# Substitutions in a nanobody designed against Immunity protein 35

The target is Immunity protein 35 from *Pelagibius litoralis*.

Target sequence: MPHDPKILERLRDATAALTRLERGEEPSPEELKAAPKLDWWYLTEHHGALALGGVVTGHPTLPEGAHIYTSCLLWVAEDQRAARTLSRFYRLGTPLDDVLATKN

Starting nanobody, numbered sequentially: QVQLVESGGGLVQAGDSLRVSCAGSGFTFSSASLGWFRQAPGKEREFVASILVLGIKYYADSVRGRFTISRDNAESMMYLQMNSLKPEDTAVYYCAATLDFTVRVRPPEEYDYWGQGTQVTVSS

The two are predicted to dock like this:
Amino acid sequence: MPHDPKILERLRDATAALTRLERGEEPSPEELKAAPKLDWWYLTEHHGALALGGVVTGHPTLPEGAHIYTSCLLWVAEDQRAARTLSRFYRLGTPLDDVLATKN
Amino acid sequence: QVQLVESGGGLVQAGDSLRVSCAGSGFTFSSASLGWFRQAPGKEREFVASILVLGIKYYADSVRGRFTISRDNAESMMYLQMNSLKPEDTAVYYCAATLDFTVRVRPPEEYDYWGQGTQVTVSS
Repeated sequence: MPHDPKILERLRDATAALTRLERGEEPSPEELKAAPKLDWWYLTEHHGALALGGVVTGHPTLPEGAHIYTSCLLWVAEDQRAARTLSRFYRLGTPLDDVLATKN
Repeated sequence: QVQLVESGGGLVQAGDSLRVSCAGSGFTFSSASLGWFRQAPGKEREFVASILVLGIKYYADSVRGRFTISRDNAESMMYLQMNSLKPEDTAVYYCAATLDFTVRVRPPEEYDYWGQGTQVTVSS
């Protein structure tokens, strides 16, 4: 794997976020506004870690509507409208399995 | 050897609540994707709800808002809280498990392990 020059910053930020979330805090409005959105999302494995797959909008570096796999999935909100990965928060839309259920 | 054992079924009136439970043993419970299915006489077994790692939940449209799935990994238990029960909820309820979290959650063939079922009967 290529070295991630920002890995220490990502770990620090993720640890700080998880500390707040484990105390029952919600992501801030600013964090959610900055977050990309995943639609048609599903749980999967990517590079040996738990991850989400899905179609992304509002990602800082990826095209609108690209299919992605996230970095390691660390947390999912109780209402399933947000998640935290090693790299960032995501807003969550419709799960893939719910989309598939409308045809089955 | 893997075991799943349901309990808590019974006879209730329409509008009542009931909680069914599933005890798991013989596998790493916290790593499993878990589900509830039900089967009424003369019908195919149908998906009710599932709960994955990190607490990701799915519900059949027919039960969304009325049923709540949960898990207690420390006690190796899964639960289904059923509120506002209707006669059409009458079925044998089965718990199911798989260790492959990358599969779809709704098809019963994706689940490797099954309990014996517990009868839930809702009279009008």

Nothing here is measured: the structures and outcomes alike are computed predictions.

## G55N and F101M

Q: The nanobody's G55, in CDR2, grazes target Q80, while its F101, in CDR3, lies against target strand residues L43, T44, E45 and L50. What do G55N and F101M do?

A: The mutant outperforms the starting design in silico, and both substitutions are kept. N55 still only grazes Q80, and M101 retains just the L50 contact. Binder T102 gains target L43, but binder L54 loses L50 and binder R104 loses target L100. These contacts do not explain the gain.

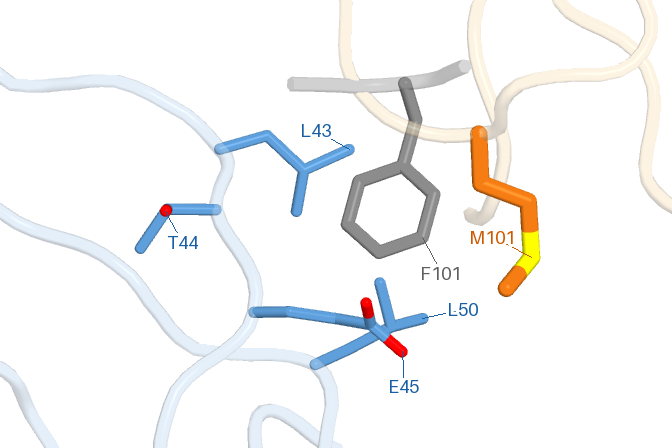
F101M, with the old side chain gray, the new one orange, and target L43, T44, E45 and L50 blue. In every panel, a dashed line is a polar contact in that particular model; the text counts only contacts that most of the models share.

## L52W and K57M

Q: In CDR2, L52 rests on target L43, and K57 forms a salt bridge with target E78 and a backbone hydrogen bond to Q80. How do L52W and K57M fare?

A: They are predicted to destabilize the complex greatly and are dropped. W52 still meets L43 and M57 keeps the backbone bond, but the E78 bridge disappears, as does one between framework R64 and target D98. Lost charge pairing or tryptophan's bulk could be responsible.

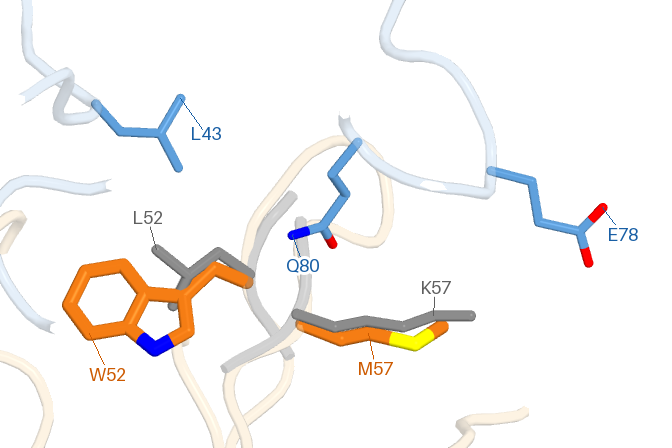
K57M and L52W beside target L43, E78 and Q80.

## L54V, N55H and K57H

Q: CDR2 residue L54 touches target L73 and L74, N55 skims Q80, and K57 engages E78 and Q80. What follows from L54V, N55H and K57H?

A: In silico, this mutant badly underperforms the best design so far. It has no reliable placement on the target, so new contacts cannot be read. A shorter hydrophobic side chain and a lost positive charge are both plausible causes.

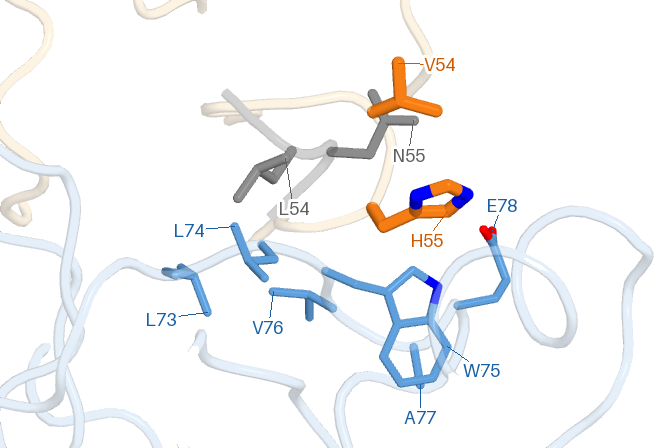
L54V and N55H laid onto the earlier pose, near target L73 through E78.

## L54P, Y58I and Y59G

Q: Also in CDR2, Y58 lies against target P95 and D97, while Y59 has no stable contact. What if Y58I and Y59G accompany L54P, at the position touching L73 and L74?

A: Strong destabilization is predicted, with no dependable pose. Proline restricts the backbone and glycine loosens it, so the loop may change shape as well as losing aromatic packing.

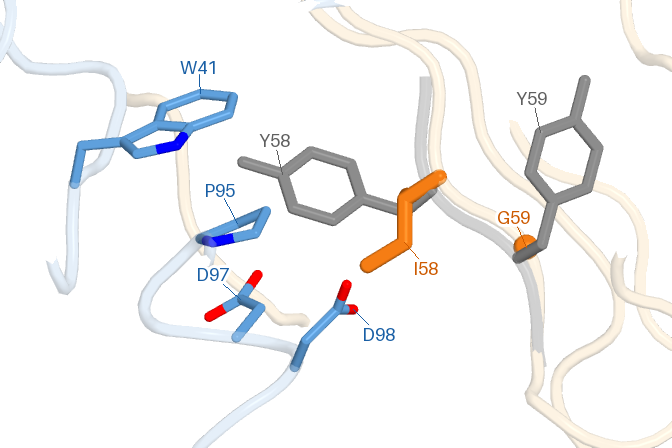
Y58I and Y59G laid onto the earlier pose, with target W41, P95, D97 and D98.

## Y59D, T102A and V105N

Q: In CDR3, T102 touches target L43 and T44, and V105 both rests on target D97 and hydrogen-bonds to it through its backbone. What happens with T102A and V105N, plus Y59D at a position without steady contact?

A: The mutant underperforms by a wide margin in silico. Neither A102 nor D59 holds a contact, and N105 keeps only the backbone bond. Packing gained elsewhere apparently fails to compensate, though no single substitution can be blamed.

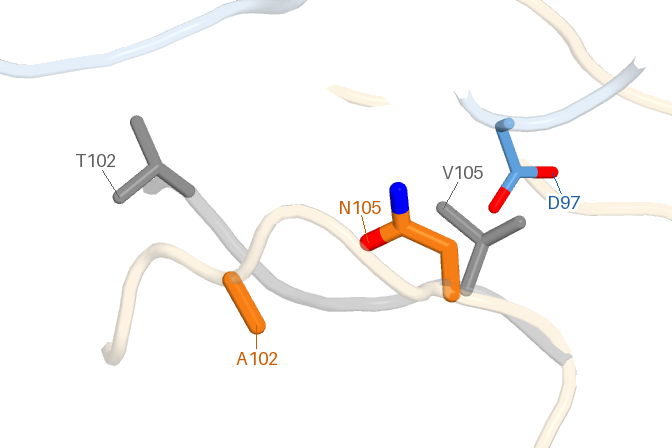
T102A and V105N near target D97, with the old binder laid onto the new pose.

## N55Q, K57L and R106K

Q: CDR3 residue R106 pairs with D98 and touches A101 on a target helix. Binder N55 brushes Q80, and K57 engages E78 and Q80. Where do N55Q, K57L and R106K lead?

A: They are predicted to destabilize the complex severely, leaving its arrangement uncertain. Lysine preserves the charge at 106, so suspicion falls more on K57L, although it is not tested alone.

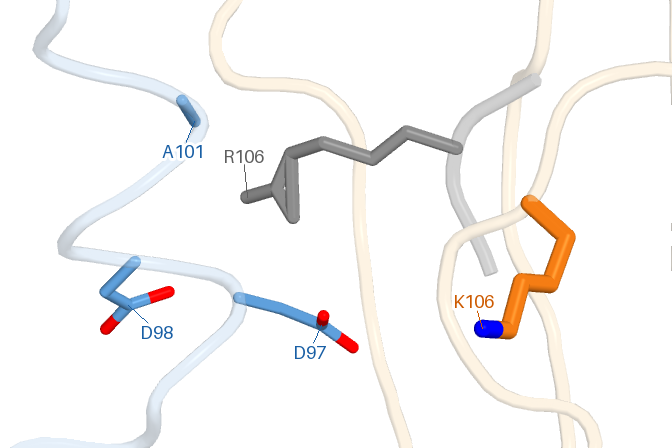
R106K with target D97, D98 and A101.

## V53P

Q: The nanobody's V53, in CDR2, sits against target L50. What does V53P do by itself?

A: It underperforms in silico and is set aside. P53 meets target L43 instead, while binder L54 picks up L50. In CDR3, M101 takes over L43 and T44 from T102. The packing is redistributed, with no obvious reason for the decline.

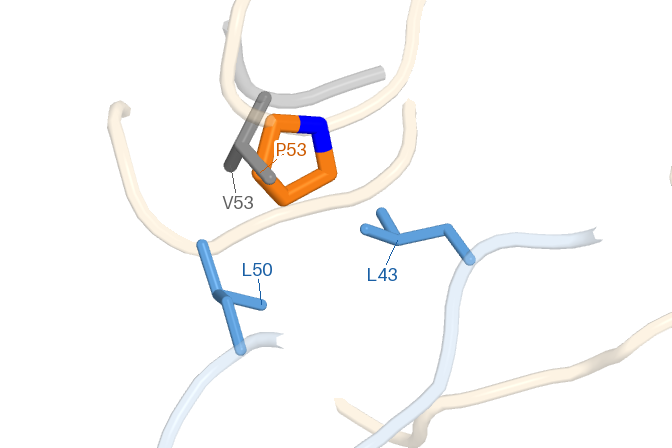
V53P with target L43 and L50.

## V53P, D100R and V103P

Q: In CDR3, D100 has no lasting target contact and V103 just reaches target D97. What if D100R and V103P join V53P, which replaces the valine against L50?

A: This combination is predicted to stabilize the complex, and all three substitutions carry forward. P103 settles against target Y42, R100 makes no steady contact, and the framework R64 bridge to D98 is lost. The packing shifts seen with V53P alone recur. Since that substitution underperforms on its own, the gain seems to need one or both CDR3 changes. Proline may brace the loop, and arginine may suit the acidic target helix better than aspartate.

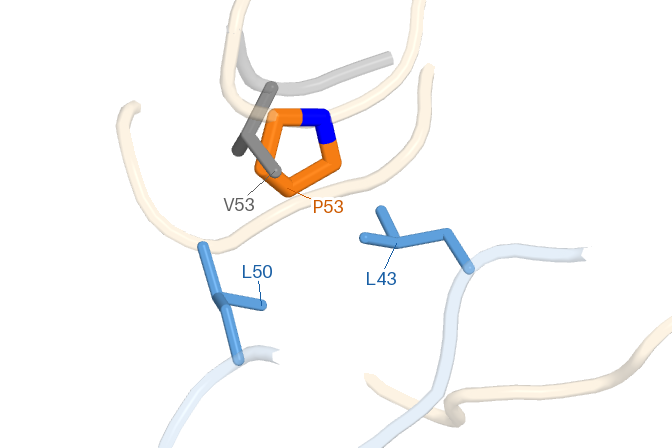
V53P in the triple mutant, beside target L43 and L50.

## L52I and V105D

Q: Binder L52 contacts target L43, and binder V105 lies against target D97, bonding to it through the backbone. How does the complex respond to L52I and V105D?

A: The mutant greatly underperforms the best design so far in silico and finds no convincing pose. Repulsion between the new aspartate and D97 is a likely cause, though isoleucine's different branching may contribute.

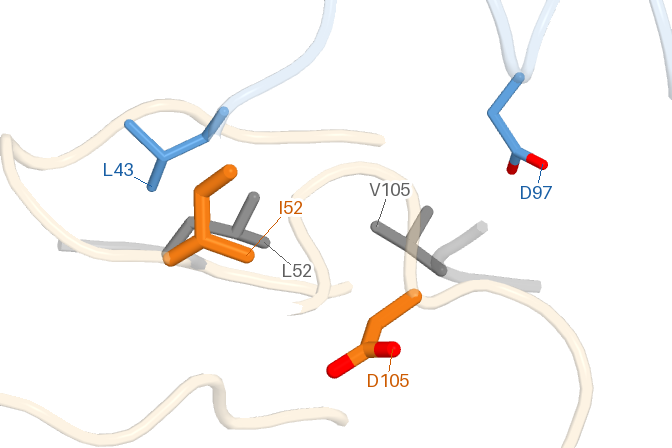
V105D and L52I laid onto the earlier pose, with target L43 and D97.

## R104Q

Q: CDR3 residue R104 now lies along target D97 and L100 and forms a salt bridge with D97. What happens when R104Q removes its charge?

A: Predicted stability is essentially unchanged, and arginine stays. Q104 keeps only L100, and binder R106 loses its backbone hydrogen bond to D97. The salt bridge from 104 therefore looks dispensable, at least with glutamine there.

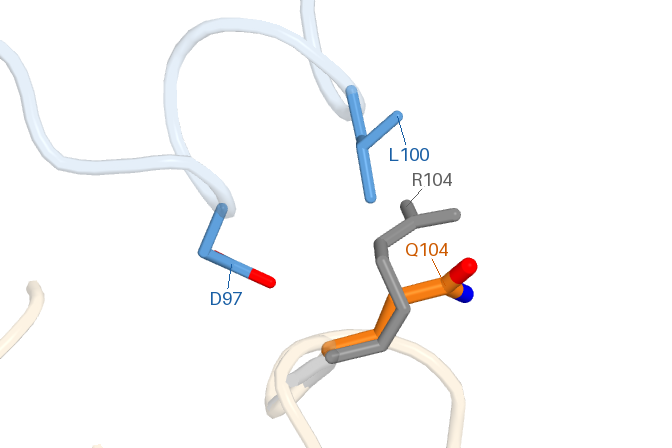
R104Q beside target D97 and L100.

## L54E, T102G and R106V

Q: Binder L54 touches target L50 and L73, and binder T102 grazes L43. Binder R106 forms salt bridges with D97 and D98, hydrogen-bonds to D97 and touches A101. What comes of L54E, T102G and R106V?

A: A large destabilization is predicted, and the nanobody cannot be placed with confidence. Glutamate brings charge to a hydrophobic patch, glycine adds flexibility, and valine cannot pair with aspartates. Any of these could matter.

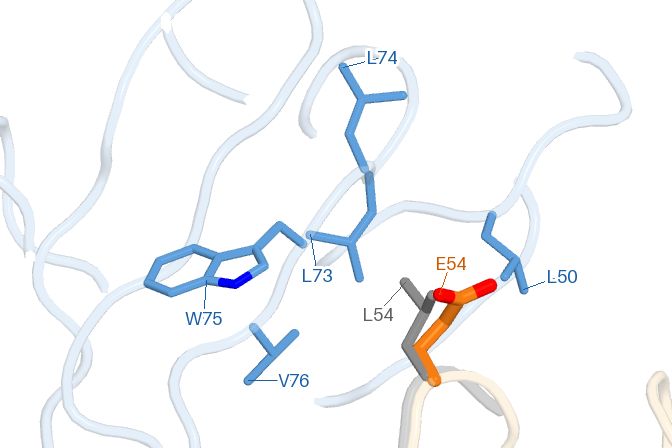
L54E laid onto the earlier pose, near target L50 and L73 through V76.

## P103R and R104W

Q: In CDR3, P103 rests on target Y42, and R104 engages D97 and L100. How do the larger side chains of P103R and R104W fare?

A: The mutant underperforms in silico. R103 hydrogen-bonds to Y42 and touches both it and target L96, while W104 keeps only L100. Binder R106 loses its hydrogen bonds with D97, which may outweigh the new contacts.

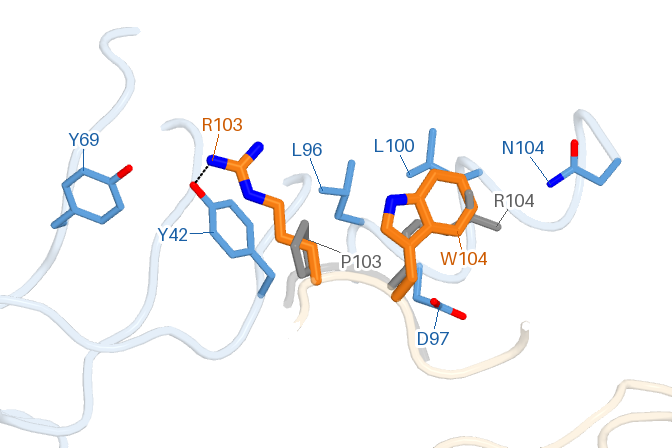
P103R and R104W with target Y42, L96, D97 and L100.

## R104N

Q: Consider again binder R104, lying on target D97 and L100. What does the short amide of R104N do?

A: It is predicted to destabilize the complex markedly. N104 has no stable contact and R106 loses its hydrogen bonds with D97, although framework R64 regains D98. Glutamine, just one methylene longer, reaches L100 and is tolerated, which suggests that reach matters more than charge here.

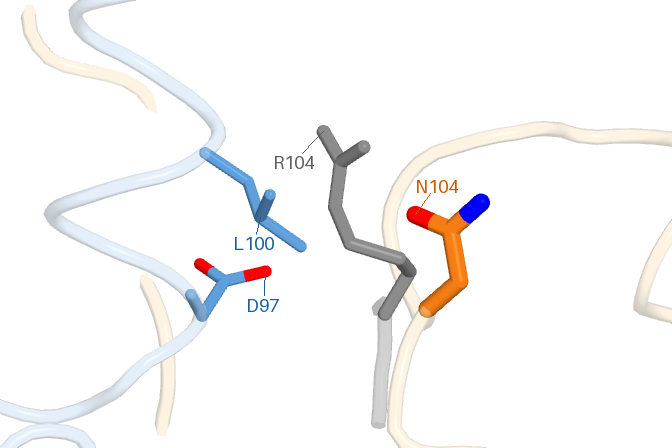
R104N beside target D97 and L100.

## L52Q

Q: CDR2 residue L52 meets target L43, leucine against leucine. What is the effect of the polar substitution L52Q?

A: It outperforms the best design so far in silico and is kept. Q52 still lies against L43, and no other contact changes, so the contacts leave the gain unexplained. Perhaps glutamine's methylenes supply the packing while its amide suits a partly exposed site.

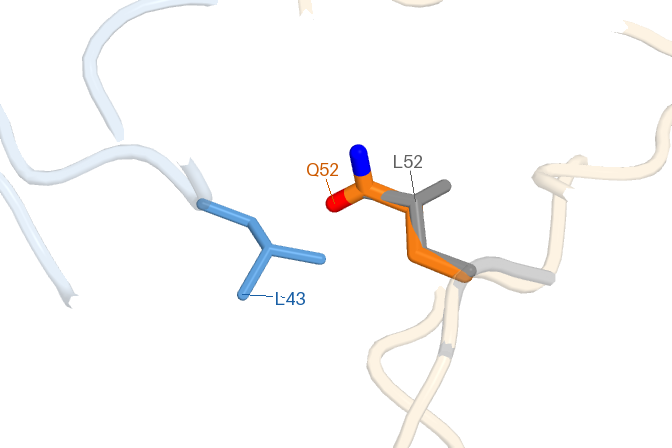
L52Q beside target L43.

## Q52E, P53L and Y58F

Q: Binder Q52 and P53 both touch target L43, and binder Y58 covers target P95 and D97. What results from Q52E, P53L and Y58F?

A: The mutant underperforms heavily in silico, without a trustworthy pose. Added negative charge may be unwelcome at a site with several acidic residues, but the loss of proline's rigidity or tyrosine's hydroxyl could also count.

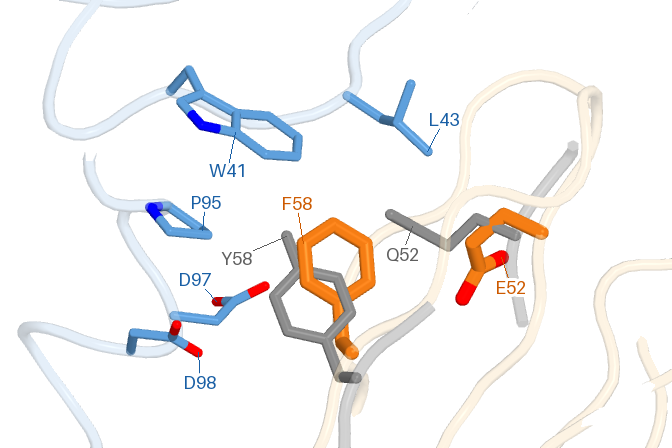
Y58F and Q52E with target W41, L43, P95, D97 and D98.

## L54K, R104K and R106N

Q: Binder L54 sits on target L50 and L73, while binder R104 and R106 together engage D97, D98, L100 and A101 on the helix. What do L54K, R104K and R106N bring?

A: They are predicted to destabilize the complex substantially. K54 still meets both leucines and K104 keeps L100, but N106 only brushes D97 and A101. Losing the salt bridges of both arginines is a probable cost, as is placing a charge among leucines.

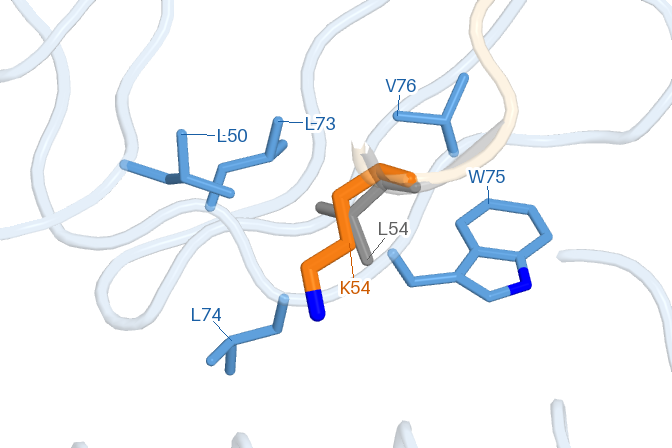
L54K with target L50 and L73 through V76.

## R106K

Q: Binder R106 pairs with target D97 and D98, hydrogen-bonds to D97 and reaches A101. What does R106K do alone?

A: The mutant performs about equally in silico, so arginine remains. K106 keeps the D98 salt bridge, along with its packing and backbone bond to D97, though A101 is lost and binder V105 stops packing against D97. A long, positive side chain appears sufficient, which points to N55Q or K57L in the earlier mutant containing R106K.

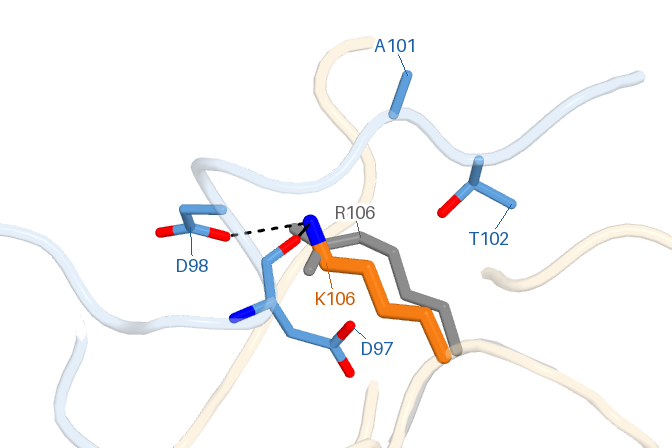
R106K beside target D97, D98, A101 and T102.

## L54I

Q: Binder L54 contacts target L50 and L73. What happens when L54I swaps it for its isomer?

A: The prediction is a sharply destabilized complex. I54 leaves L50 and lies against target L73, L74 and W75. Over in CDR3, R104, V105 and R106 each lose an interaction with D97. Branching nearer the backbone may shift the whole nanobody, so hydrophobicity alone seems insufficient here.

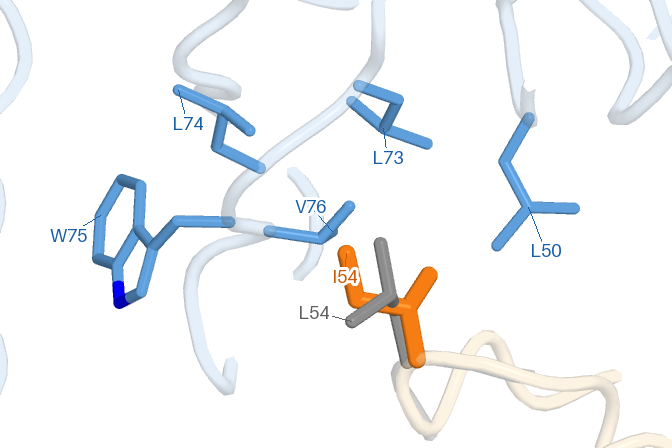
L54I with target L50 and L73 through V76.

## P53L and R104F

Q: Binder P53 touches target L43, and binder R104 engages D97 and L100. How do the hydrophobic substitutions P53L and R104F perform?

A: The mutant underperforms severely in silico. L53 moves to target L50, F104 keeps only L100, and R106 loses its hydrogen bonds with D97. As with tryptophan, a ring at 104 may disturb the loop, but neither aromatic residue is tested alone.

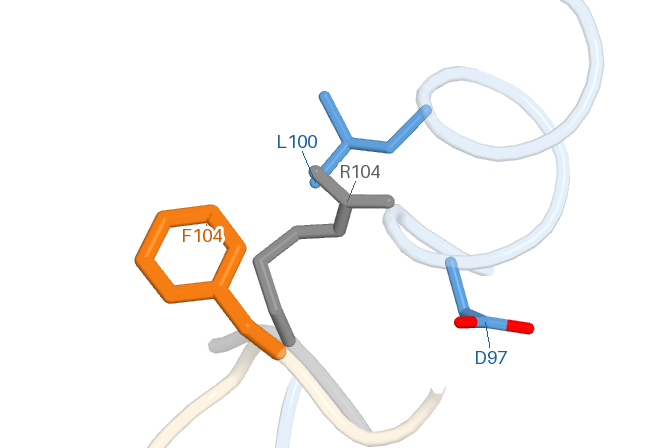
R104F beside target D97 and L100.

## What this target wants from a binder

The best design overall carries L52Q, V53P, G55N, D100R, F101M and V103P. It far outperforms the starting nanobody in silico, and its interface is predicted with confidence.

Final sequence: QVQLVESGGGLVQAGDSLRVSCAGSGFTFSSASLGWFRQAPGKEREFVASIQPLNIKYYADSVRGRFTISRDNAESMMYLQMNSLKPEDTAVYYCAATLRMTPRVRPPEEYDYWGQGTQVTVSS

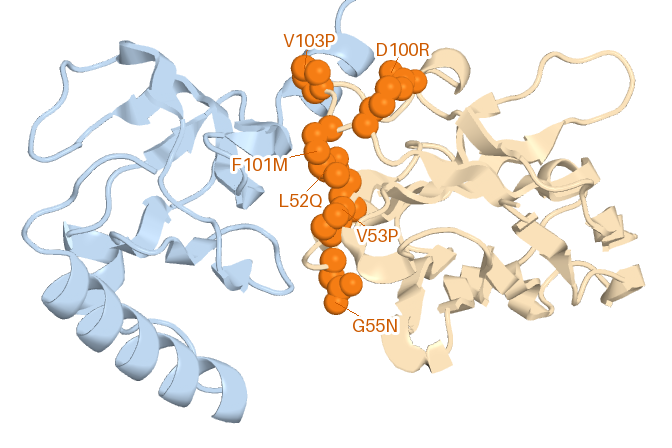
The final complex, with the target pale blue, the binder pale orange, and side chains that differ from the start as orange spheres.

Around the target's strands, the predictions favor closely fitted, mostly nonpolar packing. Binder Q52 and P53 meet target L43, binder I56 covers target W41, L43 and V76, and binder M101 and P103 lie along target Y42 to T44. The clearest single preferences are glutamine over leucine at 52, and leucine over isoleucine at 54, against target L50 and L73.

At the acidic helix, they favor a long, flexible side chain at binder position 104 that reaches target L100, and arginine or lysine at 106 to pair with D98. Binder Y58 and V105 add packing against D97, which also takes backbone hydrogen bonds from CDR3. Binder K57 seems worth keeping, although it retains only its backbone bond to Q80 in the final model.

The predictions argue directly against isoleucine at 54, asparagine at 104, and proline at 53 without the accompanying CDR3 changes. More tentatively, because the evidence comes from combined substitutions, they disfavor charge at 54, acidic residues at 52 or 105, aromatic rings at 104 and neutral residues at 106.